Interviewer: The target is a bacterial methyltransferase type 11 domain-containing protein: MREAIVDYVKWALEHFSYEEPILDTCAGWEPNYYQPLFPGKRYIKQDMQEFDPPCIDILCDITDMKPVSDKSIGLVLNLESLEHIPYPQKAIDEIYRVLKPEGLLILTTVMHFKIHHAPKDYWRFTPEGIELLLRRFKILDCSLEGDLKRPKGIWVIAQKTSQPEEWGKLPVLRVVKSDDRFSEKMKRRMKRIIPKKNKK

The starting nanobody, numbered sequentially like the target, is: EVQLVESGGGLVQPGGSLRLSCAASGRTYRIGATGWFRQAPGQEREFVALIILSDGKTDYSDSAKGRFTISRDNAKNTVYLQMNSLKPEDTGVYFCAAVSPFDEDIDYWGQGTQVTVSS

Folding the sequences together gives this model.
Amino acid sequence: MREAIVDYVKWALEHFSYEEPILDTCAGWEPNYYQPLFPGKRYIKQDMQEFDPPCIDILCDITDMKPVSDKSIGLVLNLESLEHIPYPQKAIDEIYRVLKPEGLLILTTVMHFKIHHAPKDYWRFTPEGIELLLRRFKILDCSLEGDLKRPKGIWVIAQKTSQPEEWGKLPVLRVVKSDDRFSEKMKRRMKRIIPKKNKK
Amino acid sequence: EVQLVESGGGLVQPGGSLRLSCAASGRTYRIGATGWFRQAPGQEREFVALIILSDGKTDYSDSAKGRFTISRDNAKNTVYLQMNSLKPEDTGVYFCAAVSPFDEDIDYWGQGTQVTVSS
Repeated sequence: MREAIVDYVKWALEHFSYEEPILDTCAGWEPNYYQPLFPGKRYIKQDMQEFDPPCIDILCDITDMKPVSDKSIGLVLNLESLEHIPYPQKAIDEIYRVLKPEGLLILTTVMHFKIHHAPKDYWRFTPEGIELLLRRFKILDCSLEGDLKRPKGIWVIAQKTSQPEEWGKLPVLRVVKSDDRFSEKMKRRMKRIIPKKNKK
Repeated sequence: EVQLVESGGGLVQPGGSLRLSCAASGRTYRIGATGWFRQAPGQEREFVALIILSDGKTDYSDSAKGRFTISRDNAKNTVYLQMNSLKPEDTGVYFCAAVSPFDEDIDYWGQGTQVTVSS
């Protein structure tokens, strides 16, 4: 578990509205560091496997969540899991299905990150790859961990809206947990861009 | 593609204020920083202010410091320049420009908006 992901979920809950229930997809084994962020809320844990001691509420494949009804979930969490899902678009389509109208998705995954020793490590996503997967959502935030060009993580907040003109468009990318070197390089570069004479 | 459109220019008396807007459209996620430049008649285009869109950090020219404030509204894809205590020497065409961190050869420019400070 990475503390930065917990911080992102906290930040999201401070900035965006959501409804119950919360579906924590690919929840994994105990301890769960996210459920305490939702005191008194209906919190449902999904995974394709059970653990010892048992801690999963809905045992199913995220790409085919038959036990979860259409339009029944207010907030879906899919945290640090997408790179381990063999059919990520199918997972996103199921998340879309189960979300209520105006329902919220908090999704985190990795890009410039070492091969992880989960049983399988299939994917690394760019921001445009995430944009494509989320083509039916309004993307409210896309945060890049550490660096715009080589982000460690890509963290997204998306909403199931009824306004297709808003869907599938990355917002301005935020950078979190960055150092000053990137910002200083960008400042110097911006100050040097003067239109060349007679260039069109 | 990214397009930038400036607005908010006009005629104002010395000591007055104006707020310029730079609205971006297209693949705006490719913008890393947005800035304002100005060009007075017979002068070269000069830097005024910039903002890093990802983290909100800013920088200003010496002539802008303390009088101008650059800000952003990423939800509206718009960057603002609040210009206070305007002086006749601030007169010129103000251009919005943007740079991409993903391709060092790519910069975007607006068409400019006229600011005139005179009695």

Designer: Every structure and binding verdict here is predicted rather than measured.

Interviewer: The first candidate has p.Gly35Arg in CDR1 and p.Pro101Leu in CDR3. How does it fare?

Designer: It is computed to be unfavorable, so the start remains the running best. Gly35 grazes the target's Met190, and Pro101 rests against its Leu148, Phe182 and Met186. The candidate has no reliable placement; crowding by arginine or a loosened loop could be responsible.

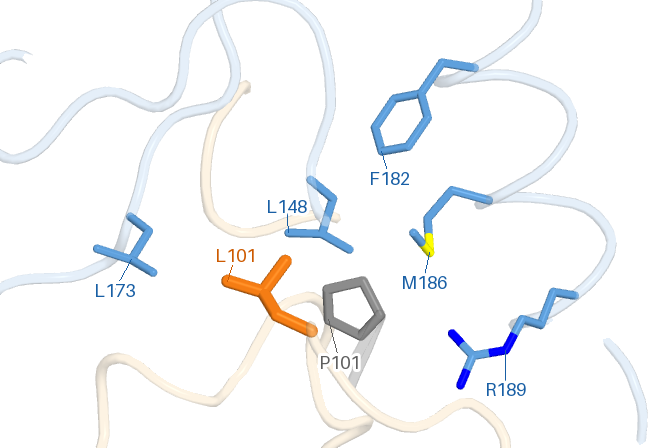
The change p.Pro101Leu near target Leu148, Phe182 and Met186, with the old side chain gray, the new orange and target residues blue. In every panel, a dashed line is a polar contact in that particular model; only those that persist from model to model count as bonds in the text.

Interviewer: What about p.Ser54Asn in CDR2, with p.Ser100Asp and p.Phe102Tyr in CDR3?

Designer: These are computed to be favorable and become the running best. Asn54 keeps serine's backbone pairing with target Val175, adding a hydrogen bond to the target's Leu173 backbone and contact with its Phe182. Tyr102 retains the ring's packing and hydrogen-bonds to the target's Leu148 backbone. Asp100 preserves a backbone bond to target Arg189. Satisfying exposed backbone groups may outweigh the binder's lost Arg30 salt bridge, though no change is isolated.

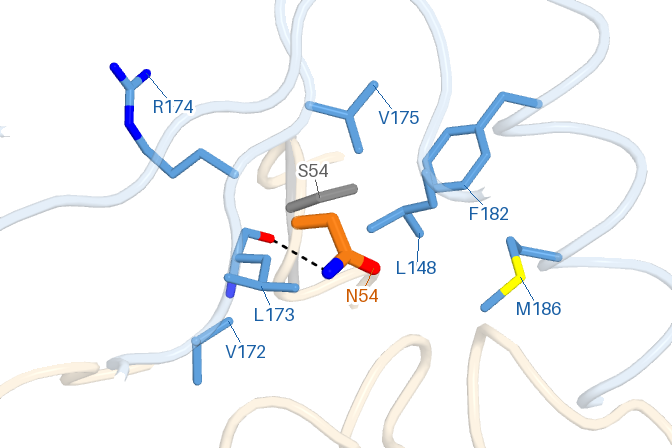
The change p.Ser54Asn near target Leu173, Val175 and Phe182.

Interviewer: And p.Leu50Tyr and p.Asp55Ser in CDR2, plus p.Pro101Ile?

Designer: The set is computed to be strongly unfavorable. Leu50 lies against target Lys187, Met190 and Lys191; tyrosine leaves both lysines and reaches Ile194. Ser55 keeps the hydrogen bond to target Ser183 but loses Phe182, which Ile101 now touches. The bulkier tyrosine may shift the binder along the target helix.

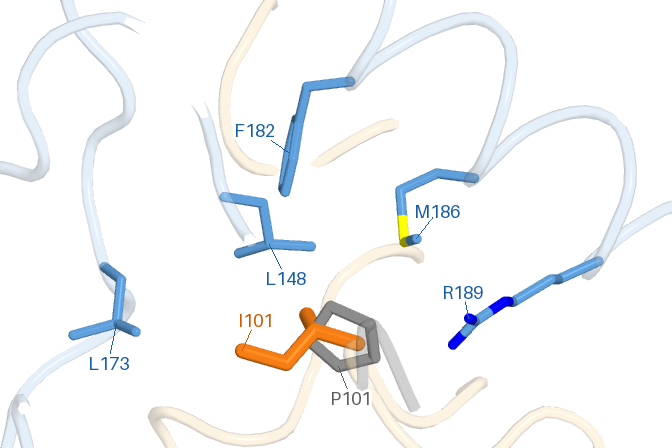
The change p.Pro101Ile near target Leu148 and Phe182.

Interviewer: How about p.Tyr29Phe in CDR1, with p.Asp100Gly and p.Tyr102Leu?

Designer: Strongly unfavorable, as computed, with no dependable pose. The changes remove the hydroxyls of Tyr29 and Tyr102, which hydrogen-bond to target Glu128 and Leu148 respectively. Glycine may also make CDR3 floppier.

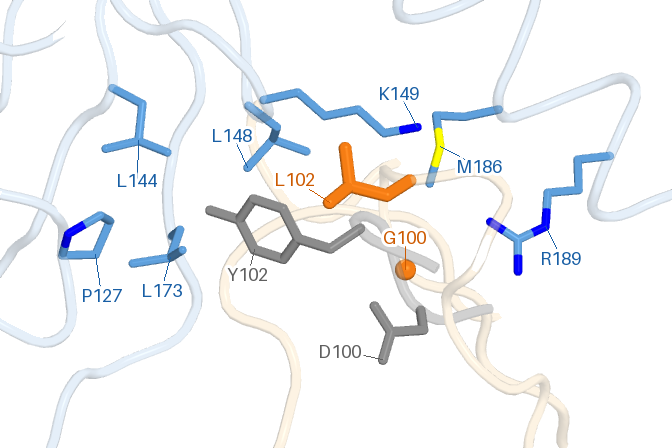
The changes p.Tyr102Leu and p.Asp100Gly, overlaid on the earlier pose near target Leu148, Lys149 and Arg189.

Interviewer: What comes of p.Leu53Phe in CDR2 and p.Glu104Gln in CDR3?

Designer: This pair is computed to be very unfavorable. Phe53 touches target Val172 just as leucine does. Neutral Gln104 keeps the backbone bond to target Arg189 but forfeits the salt bridge to Lys185, a plausible cost on this basic helix.

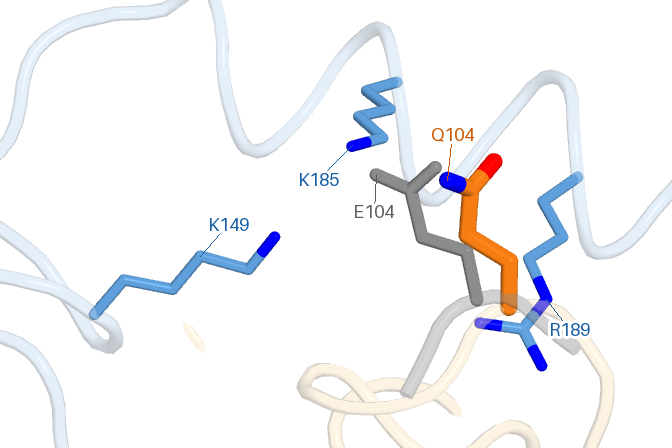
The change p.Glu104Gln near target Lys185 and Arg189.

Interviewer: And p.Asp55Arg with p.Pro101Arg?

Designer: They are computed to be markedly unfavorable, and the binder's position becomes uncertain. Asp55 bonds to target Ser183, while Pro101 meets its nonpolar Leu148. Long, positive side chains probably fit poorly beside a helix already rich in lysine and arginine.

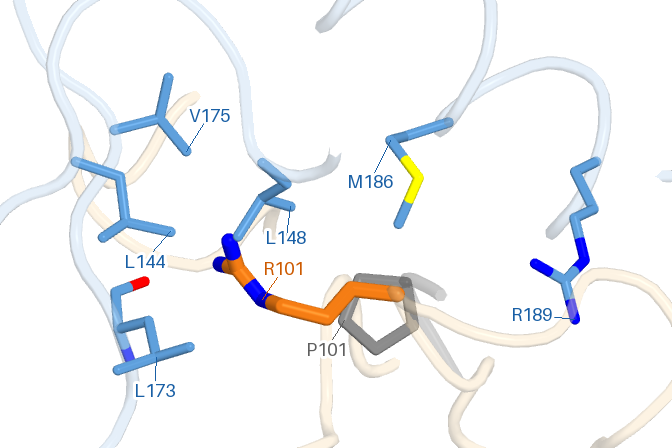
The change p.Pro101Arg, overlaid on the earlier pose near target Leu148, Met186 and Arg189.

Interviewer: Suppose we take p.Leu53Arg, p.Asp100Ser and p.Pro101Ile?

Designer: The computed result is strongly unfavorable, without a trustworthy pose. Arginine replaces a hydrophobic partner for target Val172, while CDR3 loses a negative charge near target Arg189 and proline's rigidity. Any of these could matter.

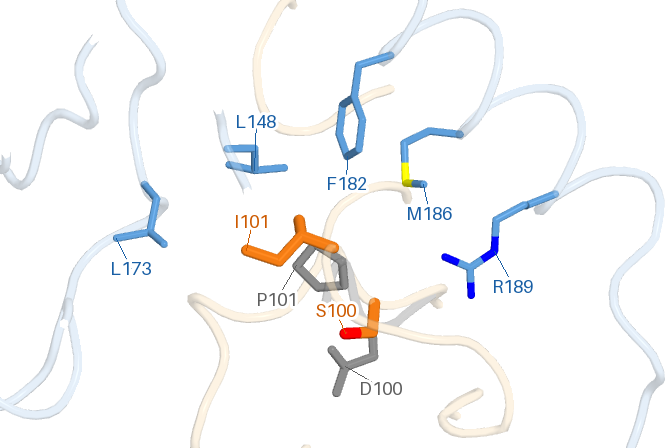
The changes p.Pro101Ile and p.Asp100Ser near target Leu148, Phe182 and Arg189.

Interviewer: How do p.Tyr29Phe, p.Asn54Ser and p.Glu104Asp compare?

Designer: Together they are computed to be unfavorable. Phe29 keeps its packing but cannot hydrogen-bond to target Glu128. Ser54 gives up the target's Leu173 backbone and Phe182. The shorter Asp104 switches its salt bridge from target Lys185 to Arg189 and loses its backbone bond. Similar shapes evidently need not preserve polar contacts.

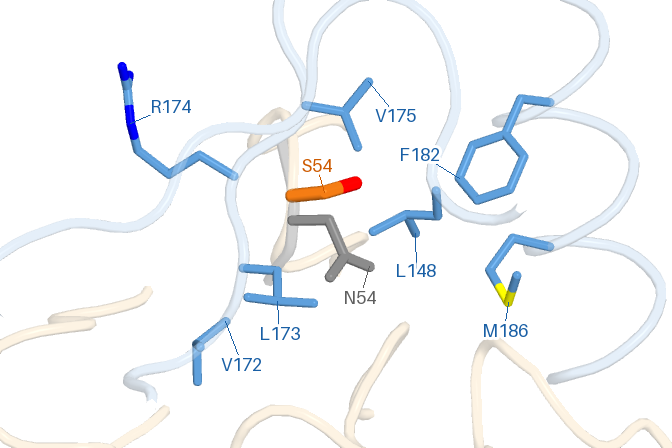
The change p.Asn54Ser near target Leu173, Arg174 and Val175.

Interviewer: What about p.Gly32Asn in CDR1 and p.Asp103Asn in CDR3?

Designer: That candidate is computed to be unfavorable. Asn32 presses on target Met186, which glycine only brushes, and Asn103 keeps the backbone bond to target Arg189. However, binder Ile52 and Asn54 both lose target Phe182, so the added bulk may displace CDR2.

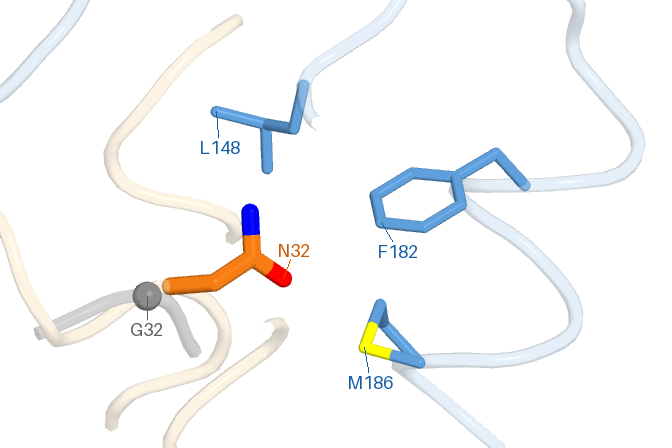
The change p.Gly32Asn near target Leu148, Phe182 and Met186.

Interviewer: And p.Ile52Leu in CDR2 with p.Val99Phe in CDR3?

Designer: These are computed to be heavily unfavorable, leaving no credible pose. Ile52 nestles against target Phe182, Ser183, Met186 and Lys187, and Val99 against target Arg189, Met190 and Ile193. Different branching or a large ring may not fit against the helix.

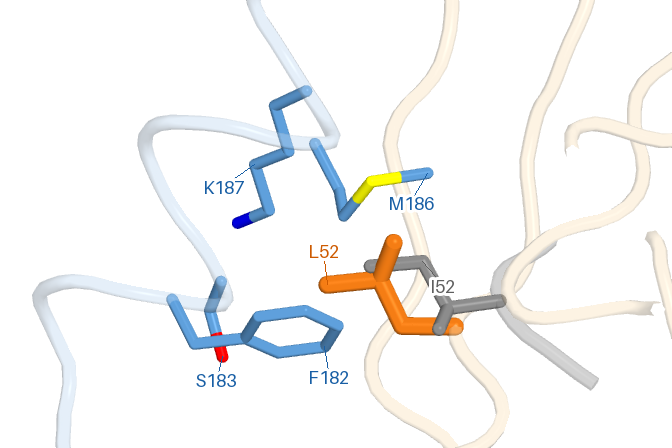
The change p.Ile52Leu near target Phe182, Ser183, Met186 and Lys187.

Interviewer: What happens with p.Val99Asp and p.Asp107His, both in CDR3?

Designer: The pair is computed to be favorable and becomes the running best. Asp99 trades valine's packing for a salt bridge with target Arg189. His107 stays against target Ile193 but loses the bridge to Lys196. Pairing with Arg189 may be worth more, although the two changes cannot be separated.

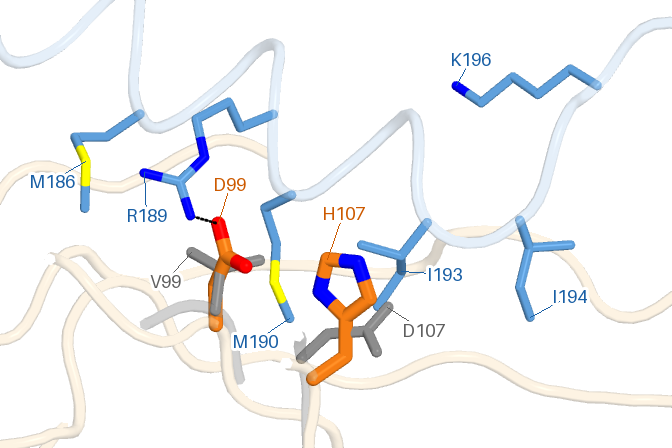
The changes p.Val99Asp and p.Asp107His near target Arg189, Ile193 and Lys196.

Interviewer: Then p.Thr34Met in CDR1 with p.Asp103Gly?

Designer: Computed to be favorable, this candidate takes over as the running best. Met34, like threonine, hardly reaches target Met190. Asp103 by now only skims target Arg189, whereas Gly103 bonds to it through the backbone. Glycine may let the loop turn more comfortably; the contacts reveal no role for methionine.

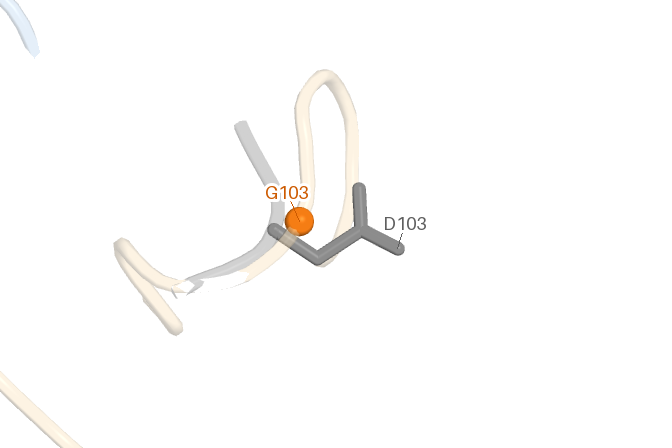
The change p.Asp103Gly, with no target residue close enough to draw.

Interviewer: How about p.Ala33Gly in CDR1 and p.Asp59Glu in CDR2?

Designer: They are computed to be roughly neutral, so the running best stands. Gly33 loosens contact with target Met190. Glu59 keeps the salt bridge to target Lys191 but approaches the like-charged Glu184, while binder Asp55 regains a hydrogen bond to target Ser183. Gains and losses may cancel.

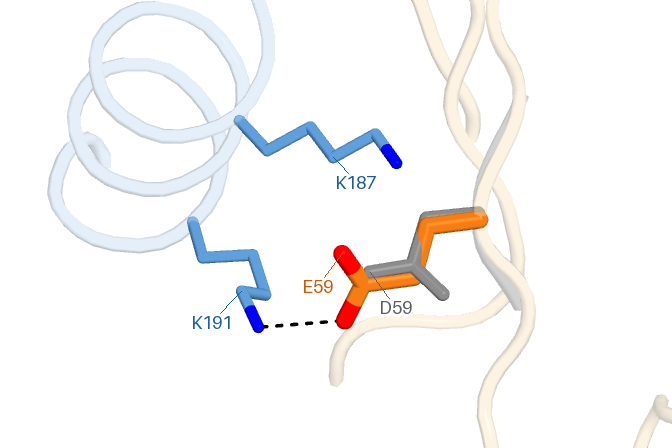
The change p.Asp59Glu near target Lys187 and Lys191.

Interviewer: And p.Ala33Ser with p.Ala98Thr and p.Tyr102His in CDR3?

Designer: That combination is computed to be strongly unfavorable, and no convincing pose emerges. Both alanines lie near the target's hydrophobic Met190, where hydroxyls may be unwelcome. Histidine probably cannot reproduce tyrosine's reach to the target's Leu148 backbone.

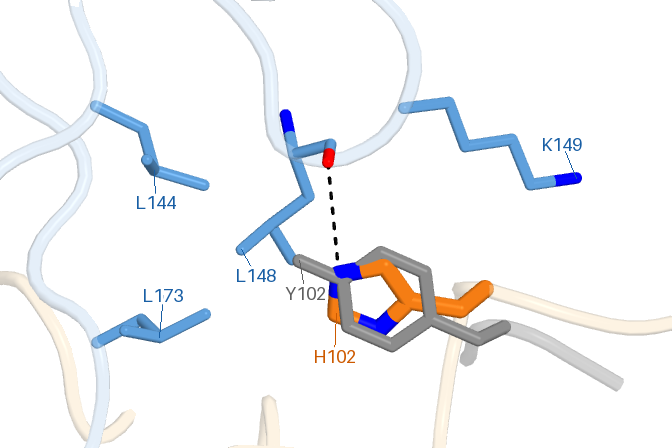
The change p.Tyr102His near target Leu148, Lys149 and Leu173.

Interviewer: What do p.Ile52Val and p.Asn54Ser do?

Designer: Their computed effect is unfavorable. Val52 keeps target Met186 but loses Ser183 and Lys187. Ser54 retains backbone pairing with target Val175, yet loses Leu148, Phe182 and the bond to Leu173. Both shorter side chains appear to underfill the site.

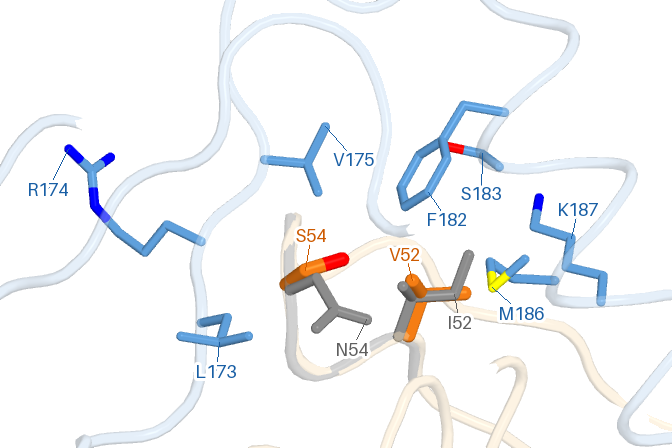
The changes p.Asn54Ser and p.Ile52Val near target Leu173, Val175 and Met186.

Interviewer: What about p.Tyr29Arg and p.Leu50Val?

Designer: These are computed to be very unfavorable, with the placement unresolved. Arginine could in principle pair with target Glu128, but it removes the ring lying on target Leu170 and Leu173. Valine may fall short of leucine's contacts around target Met190.

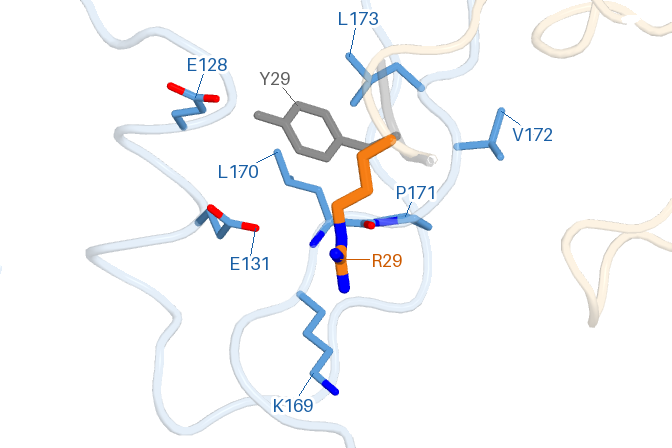
The change p.Tyr29Arg, overlaid on the earlier pose near target Glu128, Leu170 and Leu173.

Interviewer: And p.Ile52Tyr with p.Asn54Trp?

Designer: The pair is computed to be strongly unfavorable and yields no reliable pose. Large rings probably crowd the space between the target's Val175 strand and Met186 helix, and tryptophan lacks the amide that bonds to target Leu173.

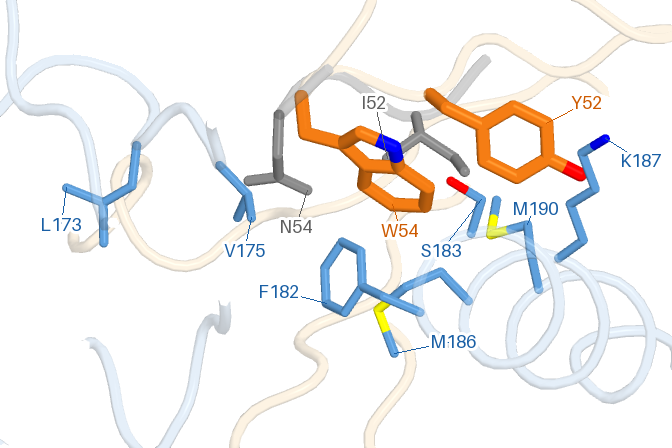
The changes p.Asn54Trp and p.Ile52Tyr near target Val175, Phe182 and Met186.

Interviewer: Which design comes out best overall?

Designer: The one carrying p.Thr34Met, p.Ser54Asn, p.Val99Asp, p.Ser100Asp, p.Phe102Tyr, p.Asp103Gly and p.Asp107His. It is computed to be far more favorable than the start, with moderate confidence in its interface. Its sequence is: EVQLVESGGGLVQPGGSLRLSCAASGRTYRIGAMGWFRQAPGQEREFVALIILNDGKTDYSDSAKGRFTISRDNAKNTVYLQMNSLKPEDTGVYFCAADDPYGEDIHYWGQGTQVTVSS

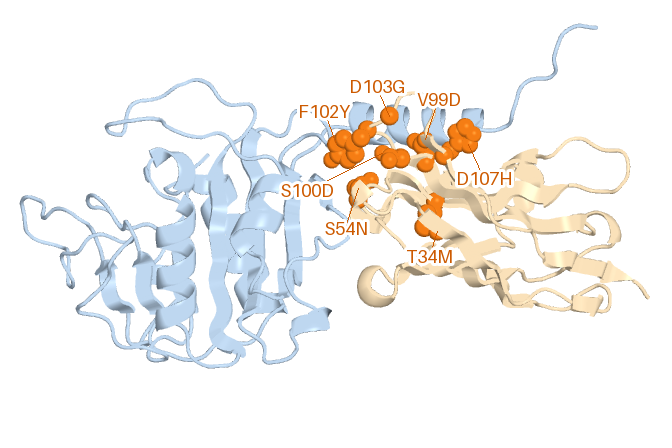
The final complex, with the target pale blue, the binder pale orange and side chains that differ from the start as orange spheres.

Interviewer: What does this target want from a binder?

Designer: The predictions favor side chains that both pack and hydrogen-bond: Tyr29 at target Glu128, Asn54 at the target's Leu173 backbone, and Tyr102 at its Leu148 backbone. Along the target helix from Met186 to Ile194, they favor binder Leu50 and Ile52 at their present sizes, backed by framework Phe37, Phe47 and Trp109. Acidic residues at binder positions 59 and 99 meet target Lys191 and Arg189, with the backbones of binder Asp100 and Gly103 also holding Arg189.

The predictions argue against introducing arginines, enlarging CDR2 residues into rings, stripping the tyrosine hydroxyls, or replacing Pro101 or Glu104. Because the changes always come in groups, each preference remains an inference.